# Designing an antibody Fv against the ATP synthase epsilon chain

The target is the ATP synthase epsilon chain from Bacteroidales.

Target sequence: MLQLVIVSPSGVVSRTAVEKVSFPGEMGAFTVLQGHAPLVSGLVRGEIVYAADGREERVGIVGGFVKVCRDEVEACVEIDAAKN

Starting Fv, numbered sequentially along each chain: VH: EVQLVESGGGLVQPGGSLRLSCAASGYTFTDYMIHWVRQAPGKGLEWIGGIVIQIDAPIFSPKFKGRFTISADTSKNTAYLQMNSLRAEDTAVYYCARSKLLKAMDYWGQGTLVTVSS VL: DIQMTQSPSSLSASVGDRVTITCRASSSSYNSSLHWYQQKPGKAPKLLIYSTSKLQSGVPSRFSGSRSGTDFTLTISSLQPEDFATYYCQQNYFSTFPYTFGQGTKVEIK

Predicted structure:
């Protein structure tokens, strides 16, 4: 399981274990699975999409960045109030 | 009455280590990032890295990853910069600054001088 | 990597002059805001402008910020003696460098 944390200027949006998570990257959408190589990527406007316990969640963002290392996924984002 | 106070600077020999502290007061420590920014004599500002206090997540400029580590102790409202394998080019004034996540650095400490010299 | 190039590196101007400092992003895909700081000799930097054009509390209204494409501009409409300082731009949204400063612009009073 990946350990996903999504944080915004106003606080933690989500902290959960997930099987995969998708991000709207600056160079195109991408998905993180267990064992993903370390990266830091900028994020554009779009949705973070993840599944946990058979349930899909979506978080609308304006932008931010994500850090992936050793199955820890830390996304620092501005929330898109219109999408949430 | 927001205050950030750096300490731990001083003279150190090349190859040595030093830990700087950034003591914060006057605000809710966990609501902000703490950044470390250095300035060599006569040079510009250089972002080293920071820590998202709320999630205990350090981030670094790629230049500094490996030799420097950043941590925080929320029971003491203090962030730390651990510097290892110091070189002469690490001689600088080291500032800490706070920001909300993804926002500007609105408060800065006074800086602490680190001199790396044989 | 996206670089922020600040120009000029230094300038001299008289009290009352209009001063313009530019910070340029190396990529047109840069879609983030930019901040401006003032640093006087021997002092810590001080936030002037945040989010491209918003004036920090307590900063005189002669300071303003704007953007055109990849060019971000700090303007001092009527330079004052206390504006002798070095000015830095700073960005906080890029894939590998979330917080980087321009190299600085030193403003000297004639």
């Amino acid at each position: 399981m990946l350990q996903l944390v999504i944080v915004s200027p106003s606080g933690v949006v989500s902290r959960t274990a997930v099987e995969k998570v998708s991000f709207p990257g600056e160079m195109g959408a991408f998905t993180v699975l267990q064992g993903h190589a370390p990266l830091v990527s900028g994020l554009v406007r779009g949705e973070i999409v993840y599944a946990a316990d058979g349930r899909e969640e979506r978080v609308g963002i304006v932008g931010g960045f994500v850090k992936v290392c050793r199955d820890e996924v830390e996304a620092c984002v501005e929330i898109d109030a219109a999408k949430n | 009455e927001v205050q950030l106070v750096e300490s731990g600077g001083g003279l150190v020999q090349p190859g040595g280590s030093l830990r700087l502290s950034c003591a914060a007061s006057g605000y809710t420590f966990t609501d902000y990032m703490i950044h470390w920014v250095r300035q060599a004599p006569g040079k510009g500002l250089e972002w080293i890295g920071g820590i998202v206090i709320q999630i205990d997540a350090p981030i670094f400029s790629p230049k500094f990853k490996g030799r420097f580590t950043i941590s925080a102790d929320t029971s003491k409202n203090t962030a730390y910069l651990q510097m290892n394998s110091l070189r002469a080019e690490d001689t600088a004034v080291y500032y800490c600054a706070r920001s909300k996540l993804l926002k500007a650095m609105d408060y800065w400490g006074q800086g602490t001088l680190v001199t790396v010299s044989s | 990597d996206i670089q922020m190039t600040q120009s000029p590196s230094s300038l001299s101007a008289s009290v009352g002059d209009r001063v313009t400092i530019t910070c340029r992003a190396s990529s047109s895909s840069y879609n983030s805001s930019l901040h401006w700081y003032q640093q006087k000799p021997g002092k810590a930097p001080k936030l002037l402008i945040y989010s491209t054009s918003k004036l920090q509390s307590g900063v005189p209204s002669r300071f303003s910020g704007s953007r055109s494409g990849t060019d971000f501009t700090l303007t001092i409409s009527s330079l004052q003696p206390e504006d002798f300082a070095t000015y830095y731009c700073q960005q906080n949204y890029f894939s590998t460098f979330p917080y980087t400063f321009g190299q600085g612009t030193k403003v000297e009073i004639k």

All structures and binding effects described here are computed, and none is measured.

## The edges of CDR-H3 and CDR-H2

The first mutant carries heavy K100L. Relative to the starting design, our initial reference, it is predicted to make the interaction with the target weaker. Heavy Lys100 only grazes target Pro9, and leucine finds no stable contact, although light Tyr30 now meets target Val44. A hydrophobic side chain probably offers little without a surface to bury against.

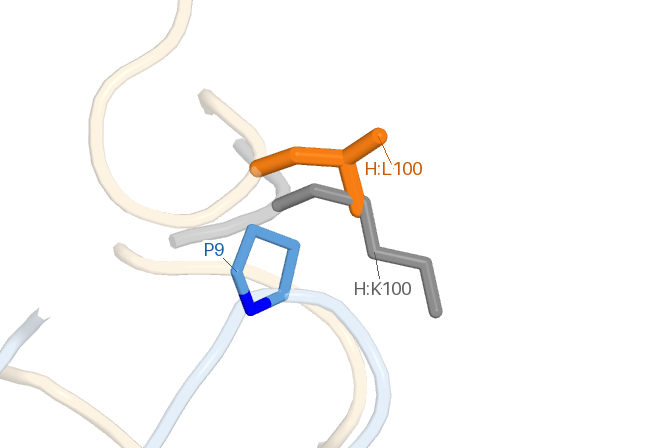
Heavy K100L beside target Pro9, with the old side chain gray, the new one orange and target residues blue. Each close-up shows one of several predicted models, with close polar atoms joined by dashes; some don't hold up in repeat predictions, and the text doesn't count them.

With heavy I55V, A57H and P58D, predicted binding worsens greatly, and no reliable complex emerges. In the reference, heavy Ile55 rests on target Val5 and Glu74, heavy Ala57 brushes that glutamate, and the backbone of heavy Pro58 hydrogen-bonds to target Lys67. Shortening the isoleucine or losing the proline's rigidity could disturb CDR-H2, but the three effects cannot be separated.

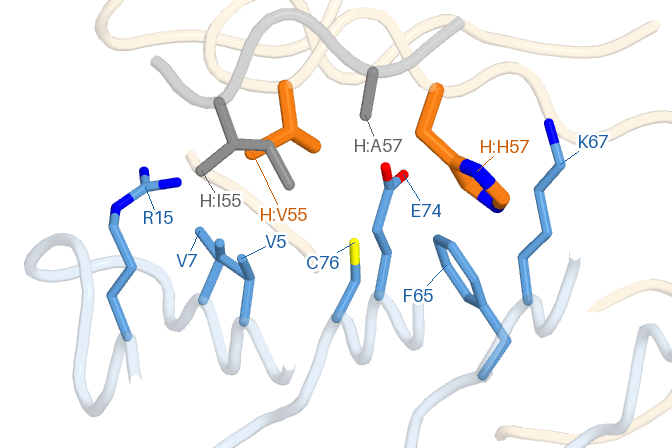
Heavy I55V and A57H near target Val5, Val7, Phe65, Lys67 and Glu74.

## Nonpolar contacts of CDR-H3 and CDR-L3

Following heavy L101S and light S95L, predicted binding is sharply reduced, and the Fv has no convincing placement. Heavy Leu101 normally covers target Val7, Ser8 and Cys76, a largely nonpolar patch that a small, polar serine would fill poorly. Light Ser95 lies at the margin, near target Glu26 and Gly42, where leucine may add unwelcome bulk. Either substitution could be responsible.

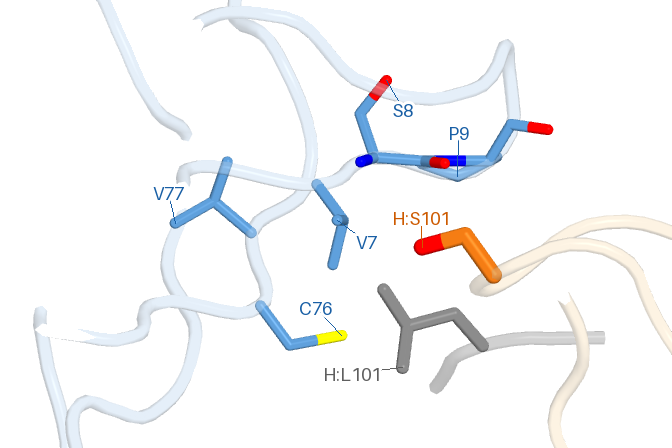
Heavy L101S with target Val7, Ser8, Pro9, Cys76 and Val77.

Relative to the reference, light P98T is predicted to make the interaction much weaker, leaving the binding geometry uncertain. Light Pro98 lies against target Phe65. Proline offers a nonpolar ring to an aromatic partner and also restrains its own backbone. Threonine does neither, so this single substitution may cost both a contact and the shape of CDR-L3.

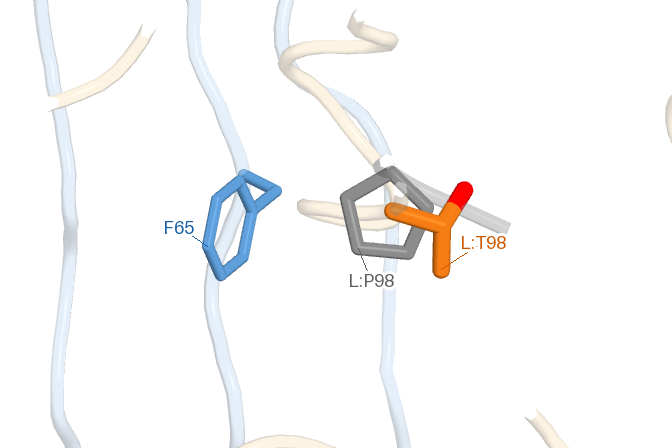
Light P98T, laid onto the reference pose, beside target Phe65.

Binding with heavy L102F and M105F is predicted to improve, and this mutant becomes the reference. Heavy Leu102 contacts target Phe65, Val77 and Glu78, whereas the phenylalanine contacts Phe65, Cys76 and Val77. The Fv also shifts, bringing heavy Ile55 onto target Val7 and light Phe94 onto target Gly64 and Glu78.

A broad aromatic ring plausibly suits this strand surface. Heavy residue 105 has no lasting target contact in either form, but it could influence the loop from behind, so the credit belongs to the pair.

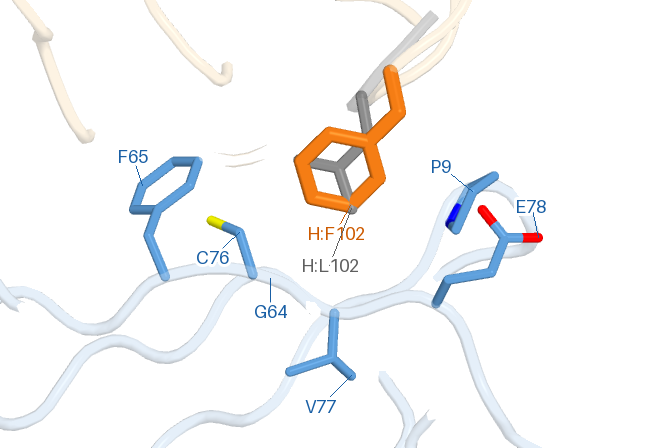
Heavy L102F among target Gly64, Phe65, Cys76, Val77 and Glu78.

## Around target Glu78 and Phe65

Following heavy K103R, predicted binding is enhanced, and the arginine is carried into a new reference. Heavy Lys103 already forms a salt bridge with target Glu78. Arginine preserves it and also lies against target Pro9. Its longer side chain and flat guanidinium group probably let it pair with the acid while covering the neighboring ring.

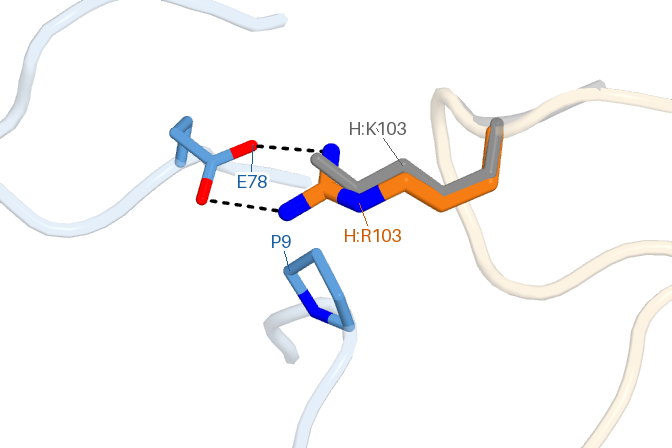
Heavy K103R with target Pro9 and Glu78.

Relative to this reference, heavy L101P and R103N are predicted to make the interaction far weaker, with no dependable pose. Heavy Leu101 now touches target Pro9 as well as Val7, Ser8 and Cys76. Proline would shorten that reach and constrain the backbone, while a neutral asparagine at heavy 103 cannot form the salt bridge to target Glu78. Both losses may contribute.

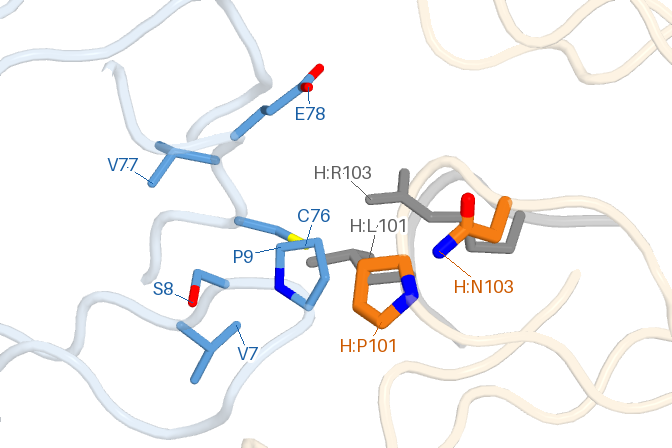
Heavy L101P and R103N facing target Val7, Ser8, Pro9, Cys76 and Glu78.

With heavy A57M and light S95T, predicted binding holds about level, and the reference stays. Where heavy Ala57 just reaches target Glu74, methionine settles against target Phe65 and Lys67. Light residue 95 remains peripheral and loses its faint touch on target Leu43.

Meanwhile, heavy Ile55 leaves target Glu74, heavy Phe102 leaves target Gly64, and the hydrogen bond from heavy Pro58 to target Lys67 disappears. The gains and losses may simply cancel.

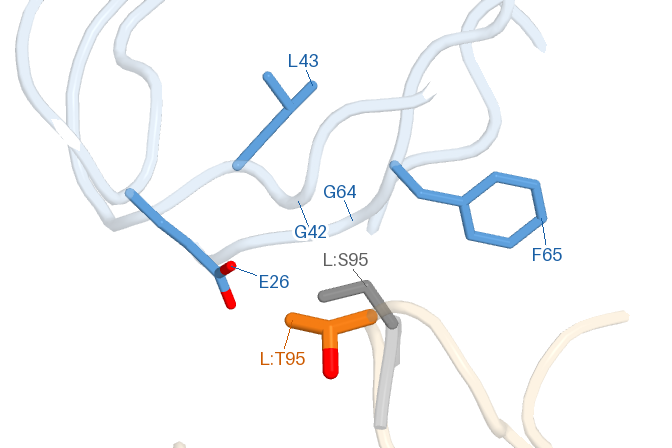
Light S95T near target Glu26, Gly42, Leu43, Gly64 and Phe65.

## The strand face beneath CDR-H3

Following heavy I55V, L101F and F102Q, predicted binding is greatly reduced, and no trustworthy arrangement is found. Valine trims the heavy-chain contact with target Val5, Val7 and Glu74. Phenylalanine may crowd the site of heavy Leu101, and glutamine replaces the ring that spans target Gly64, Phe65, Cys76, Val77 and Glu78 in the reference. An aromatic residue at heavy 101 does not rescue this combination.

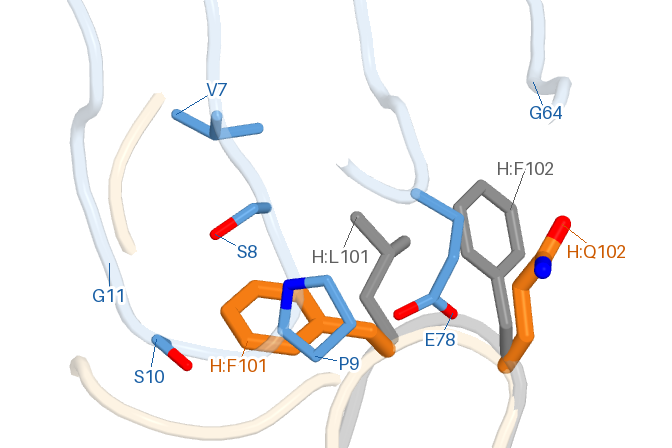
Heavy F102Q and L101F, laid onto the reference pose, near target Val7, Ser8, Pro9, Gly64 and Glu78.

Relative to the reference, heavy L101G and F102T with light F97Y are predicted to make the interaction much weaker, and the docking is unresolved. The heavy substitutions strip away much of the nonpolar bulk covering target Val7, Phe65 and Cys76. Light Phe97 also leans on target Phe65, and tyrosine adds a hydroxyl to its ring. Lost CDR-H3 packing is a likely explanation, but the tyrosine's effect is unknown.

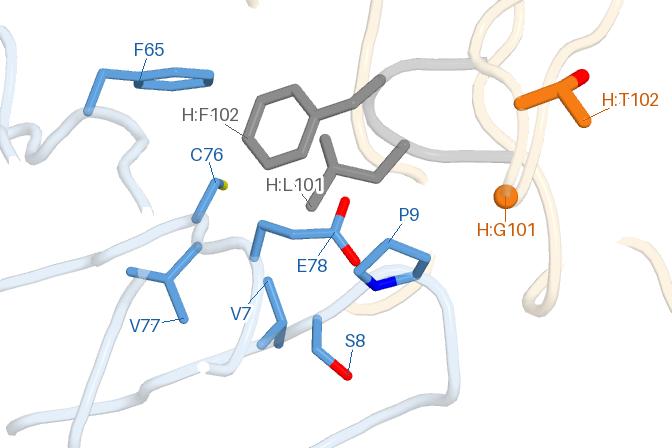
Heavy F102T and L101G, laid onto the reference pose, with target Val7, Pro9, Phe65, Cys76 and Val77.

Binding with heavy A57H, F102I and R103L is predicted to worsen severely, again without a credible complex. Isoleucine keeps heavy 102 hydrophobic but lacks the flat face presented to target Phe65. Leucine at heavy 103 removes the charge that pairs with target Glu78, and histidine enlarges heavy 57 beside target Glu74. Hydrophobicity seems an inadequate replacement for shape and charge, though no substitution is isolated.

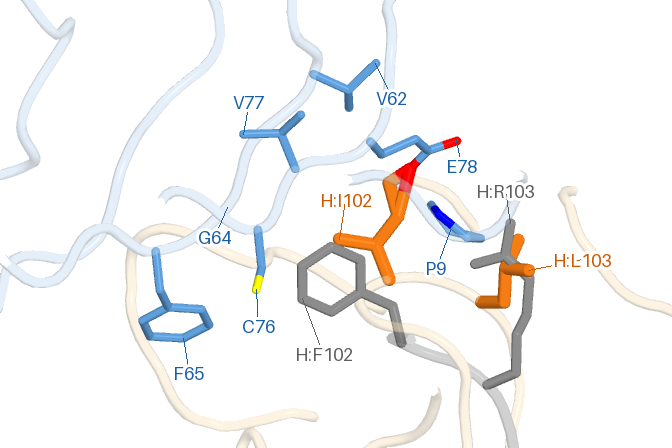
Heavy F102I and R103L with target Pro9, Phe65, Cys76, Val77 and Glu78.

Following heavy V52T and L101Y, predicted binding falls steeply, and the pose cannot be assigned with confidence. Heavy Val52 skims target Val7 and Cys76, both of which heavy Leu101 also contacts. The mutant brings two hydroxyl groups and a large ring toward this patch, so polarity, crowding or both may be at work.

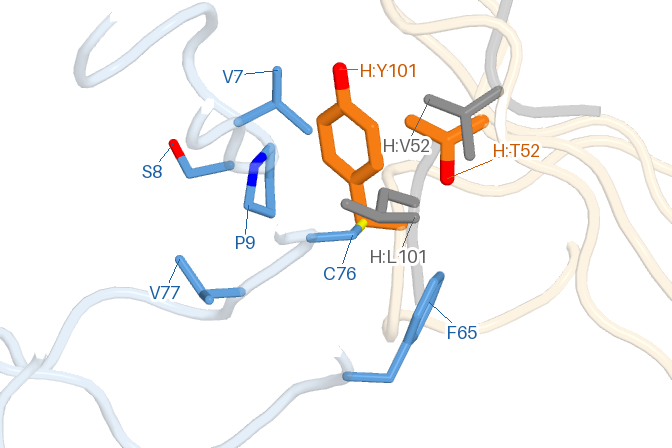
Heavy L101Y and V52T near target Val7, Ser8, Pro9, Phe65 and Cys76.

Relative to the reference, heavy R103K and light S95T are predicted to make the interaction far weaker. The lysine keeps the salt bridge to target Glu78 but gives up target Pro9. Light Thr95 retains only faint contact with target Glu26 and Phe65. Light Phe94 loses target Val62 and light Phe97 loses target Phe65, while heavy Gln54 gains target Gly11.

The direction agrees with the earlier preference for arginine. These contacts do not readily explain the size of the drop, however, since S95T was tolerated alongside heavy A57M.

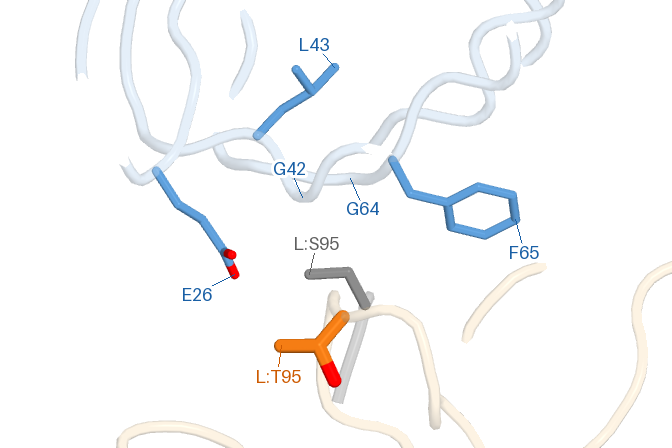
Light S95T beside target Glu26, Gly42, Leu43, Gly64 and Phe65.

With heavy L101Q alone, predicted binding worsens greatly, and no well-defined complex remains. Glutamine is roughly the size of leucine, but it would bring an amide to target Val7, Ser8, Pro9 and Cys76. Burying a polar group without good hydrogen-bond partners is costly. This mutant isolates the position and strongly suggests that the nonpolar character of heavy Leu101 matters.

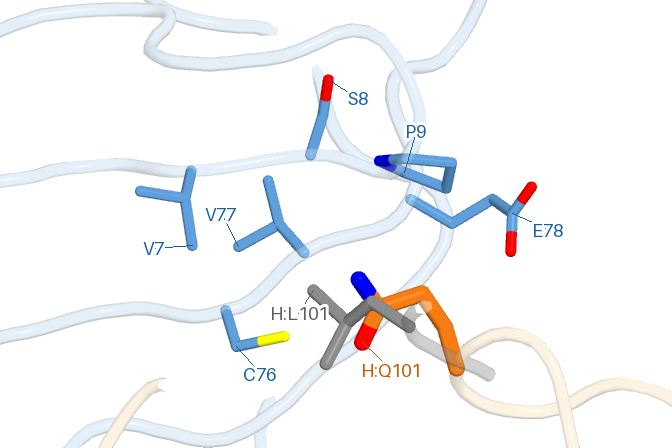
Heavy L101Q with target Val7, Ser8, Pro9, Cys76, Val77 and Glu78.

## The CDR-H2 and CDR-L3 flanks

Following heavy A57M with light Y30E and F94L, predicted binding is enhanced, and all three enter the reference. Heavy Met57 turns alanine's slight touch on target Glu74 into packing against target Phe65, Lys67 and Glu74. Light Leu94 keeps the phenylalanine's contacts with target Val62, Gly63 and Glu78 but not Gly64, and light Thr96 gains target Val40. Light residue 30 has no persistent contact before or after.

As in the earlier A57M mutant, heavy Ile55 leaves target Glu74 and heavy Pro58 loses its hydrogen bond. Heavy Leu101 also releases target Pro9. Methionine's flexible reach may help, but that earlier mutant only broke even, so the gain cannot be assigned to it alone.

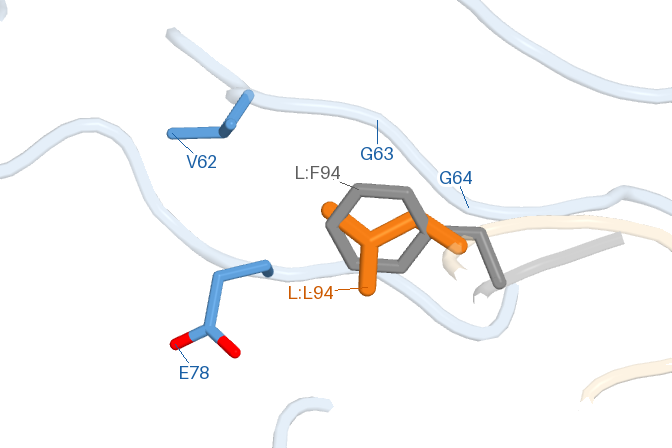
Light F94L against target Val62, Gly63, Gly64 and Glu78.

Relative to the new reference, heavy I55W and L101I are predicted to make the interaction much weaker, with no reliable placement. Tryptophan may be too large for the site of heavy Ile55 on target Val5 and Val7. Isoleucine branches closer to the backbone than leucine and may fit target Val7, Ser8 and Cys76 differently. Both remain hydrophobic, which points to shape as the problem.

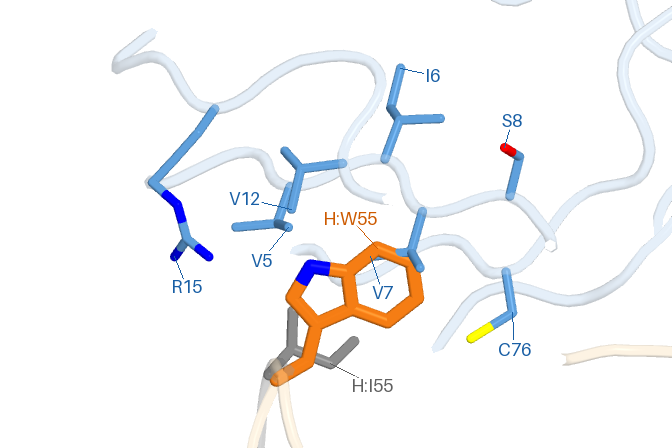
Heavy I55W, laid onto the reference pose, near target Val5, Val7, Val12 and Arg15.

## What the target asks of a binder

The best design carries heavy A57M, L102F, K103R and M105F with light Y30E and F94L. It is predicted to bind far better than the starting Fv, and its interface is modelled with confidence.

Its sequence is: VH: EVQLVESGGGLVQPGGSLRLSCAASGYTFTDYMIHWVRQAPGKGLEWIGGIVIQIDMPIFSPKFKGRFTISADTSKNTAYLQMNSLRAEDTAVYYCARSKLFRAFDYWGQGTLVTVSS VL: DIQMTQSPSSLSASVGDRVTITCRASSSSENSSLHWYQQKPGKAPKLLIYSTSKLQSGVPSRFSGSRSGTDFTLTISSLQPEDFATYYCQQNYLSTFPYTFGQGTKVEIK

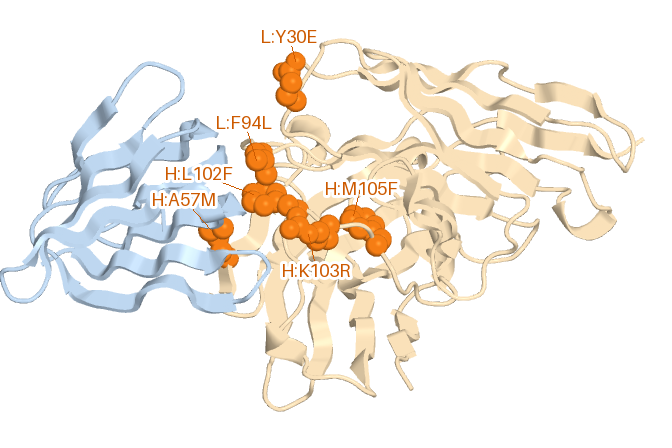
The final complex, with the target pale blue, the binder pale orange and side chains that differ from the start as orange spheres.

The predictions favor nonpolar coverage of the target's strands, with CDR-H3 at the center. Heavy 101 favors leucine over target Val7, Ser8 and Cys76. Every mutant replacing it fares much worse, although only glutamine is tested alone. Heavy 102 appears to suit phenylalanine against target Phe65, Cys76 and Val77. Heavy 103 favors arginine, which both pairs with target Glu78 and covers Pro9.

On one flank, the favored design places heavy Gln54 on target Val12, heavy Ile55 on target Val5 and Val7, and heavy Met57 and Ile59 on target Phe65. On the other, light Leu94 covers target Val62, Gly63 and Glu78, while light Thr96 meets target Val40, Ser41 and Phe65. These positions appear to suit medium-sized side chains with nonpolar surface, though their individual contributions are not isolated.

The predictions argue against leucine at heavy 100, threonine in place of light Pro98 and a polar side chain at heavy 101. More tentatively, because the evidence comes from combined substitutions, they also disfavor resizing heavy 55 or 101, making heavy 102 polar and removing the positive charge that faces target Glu78.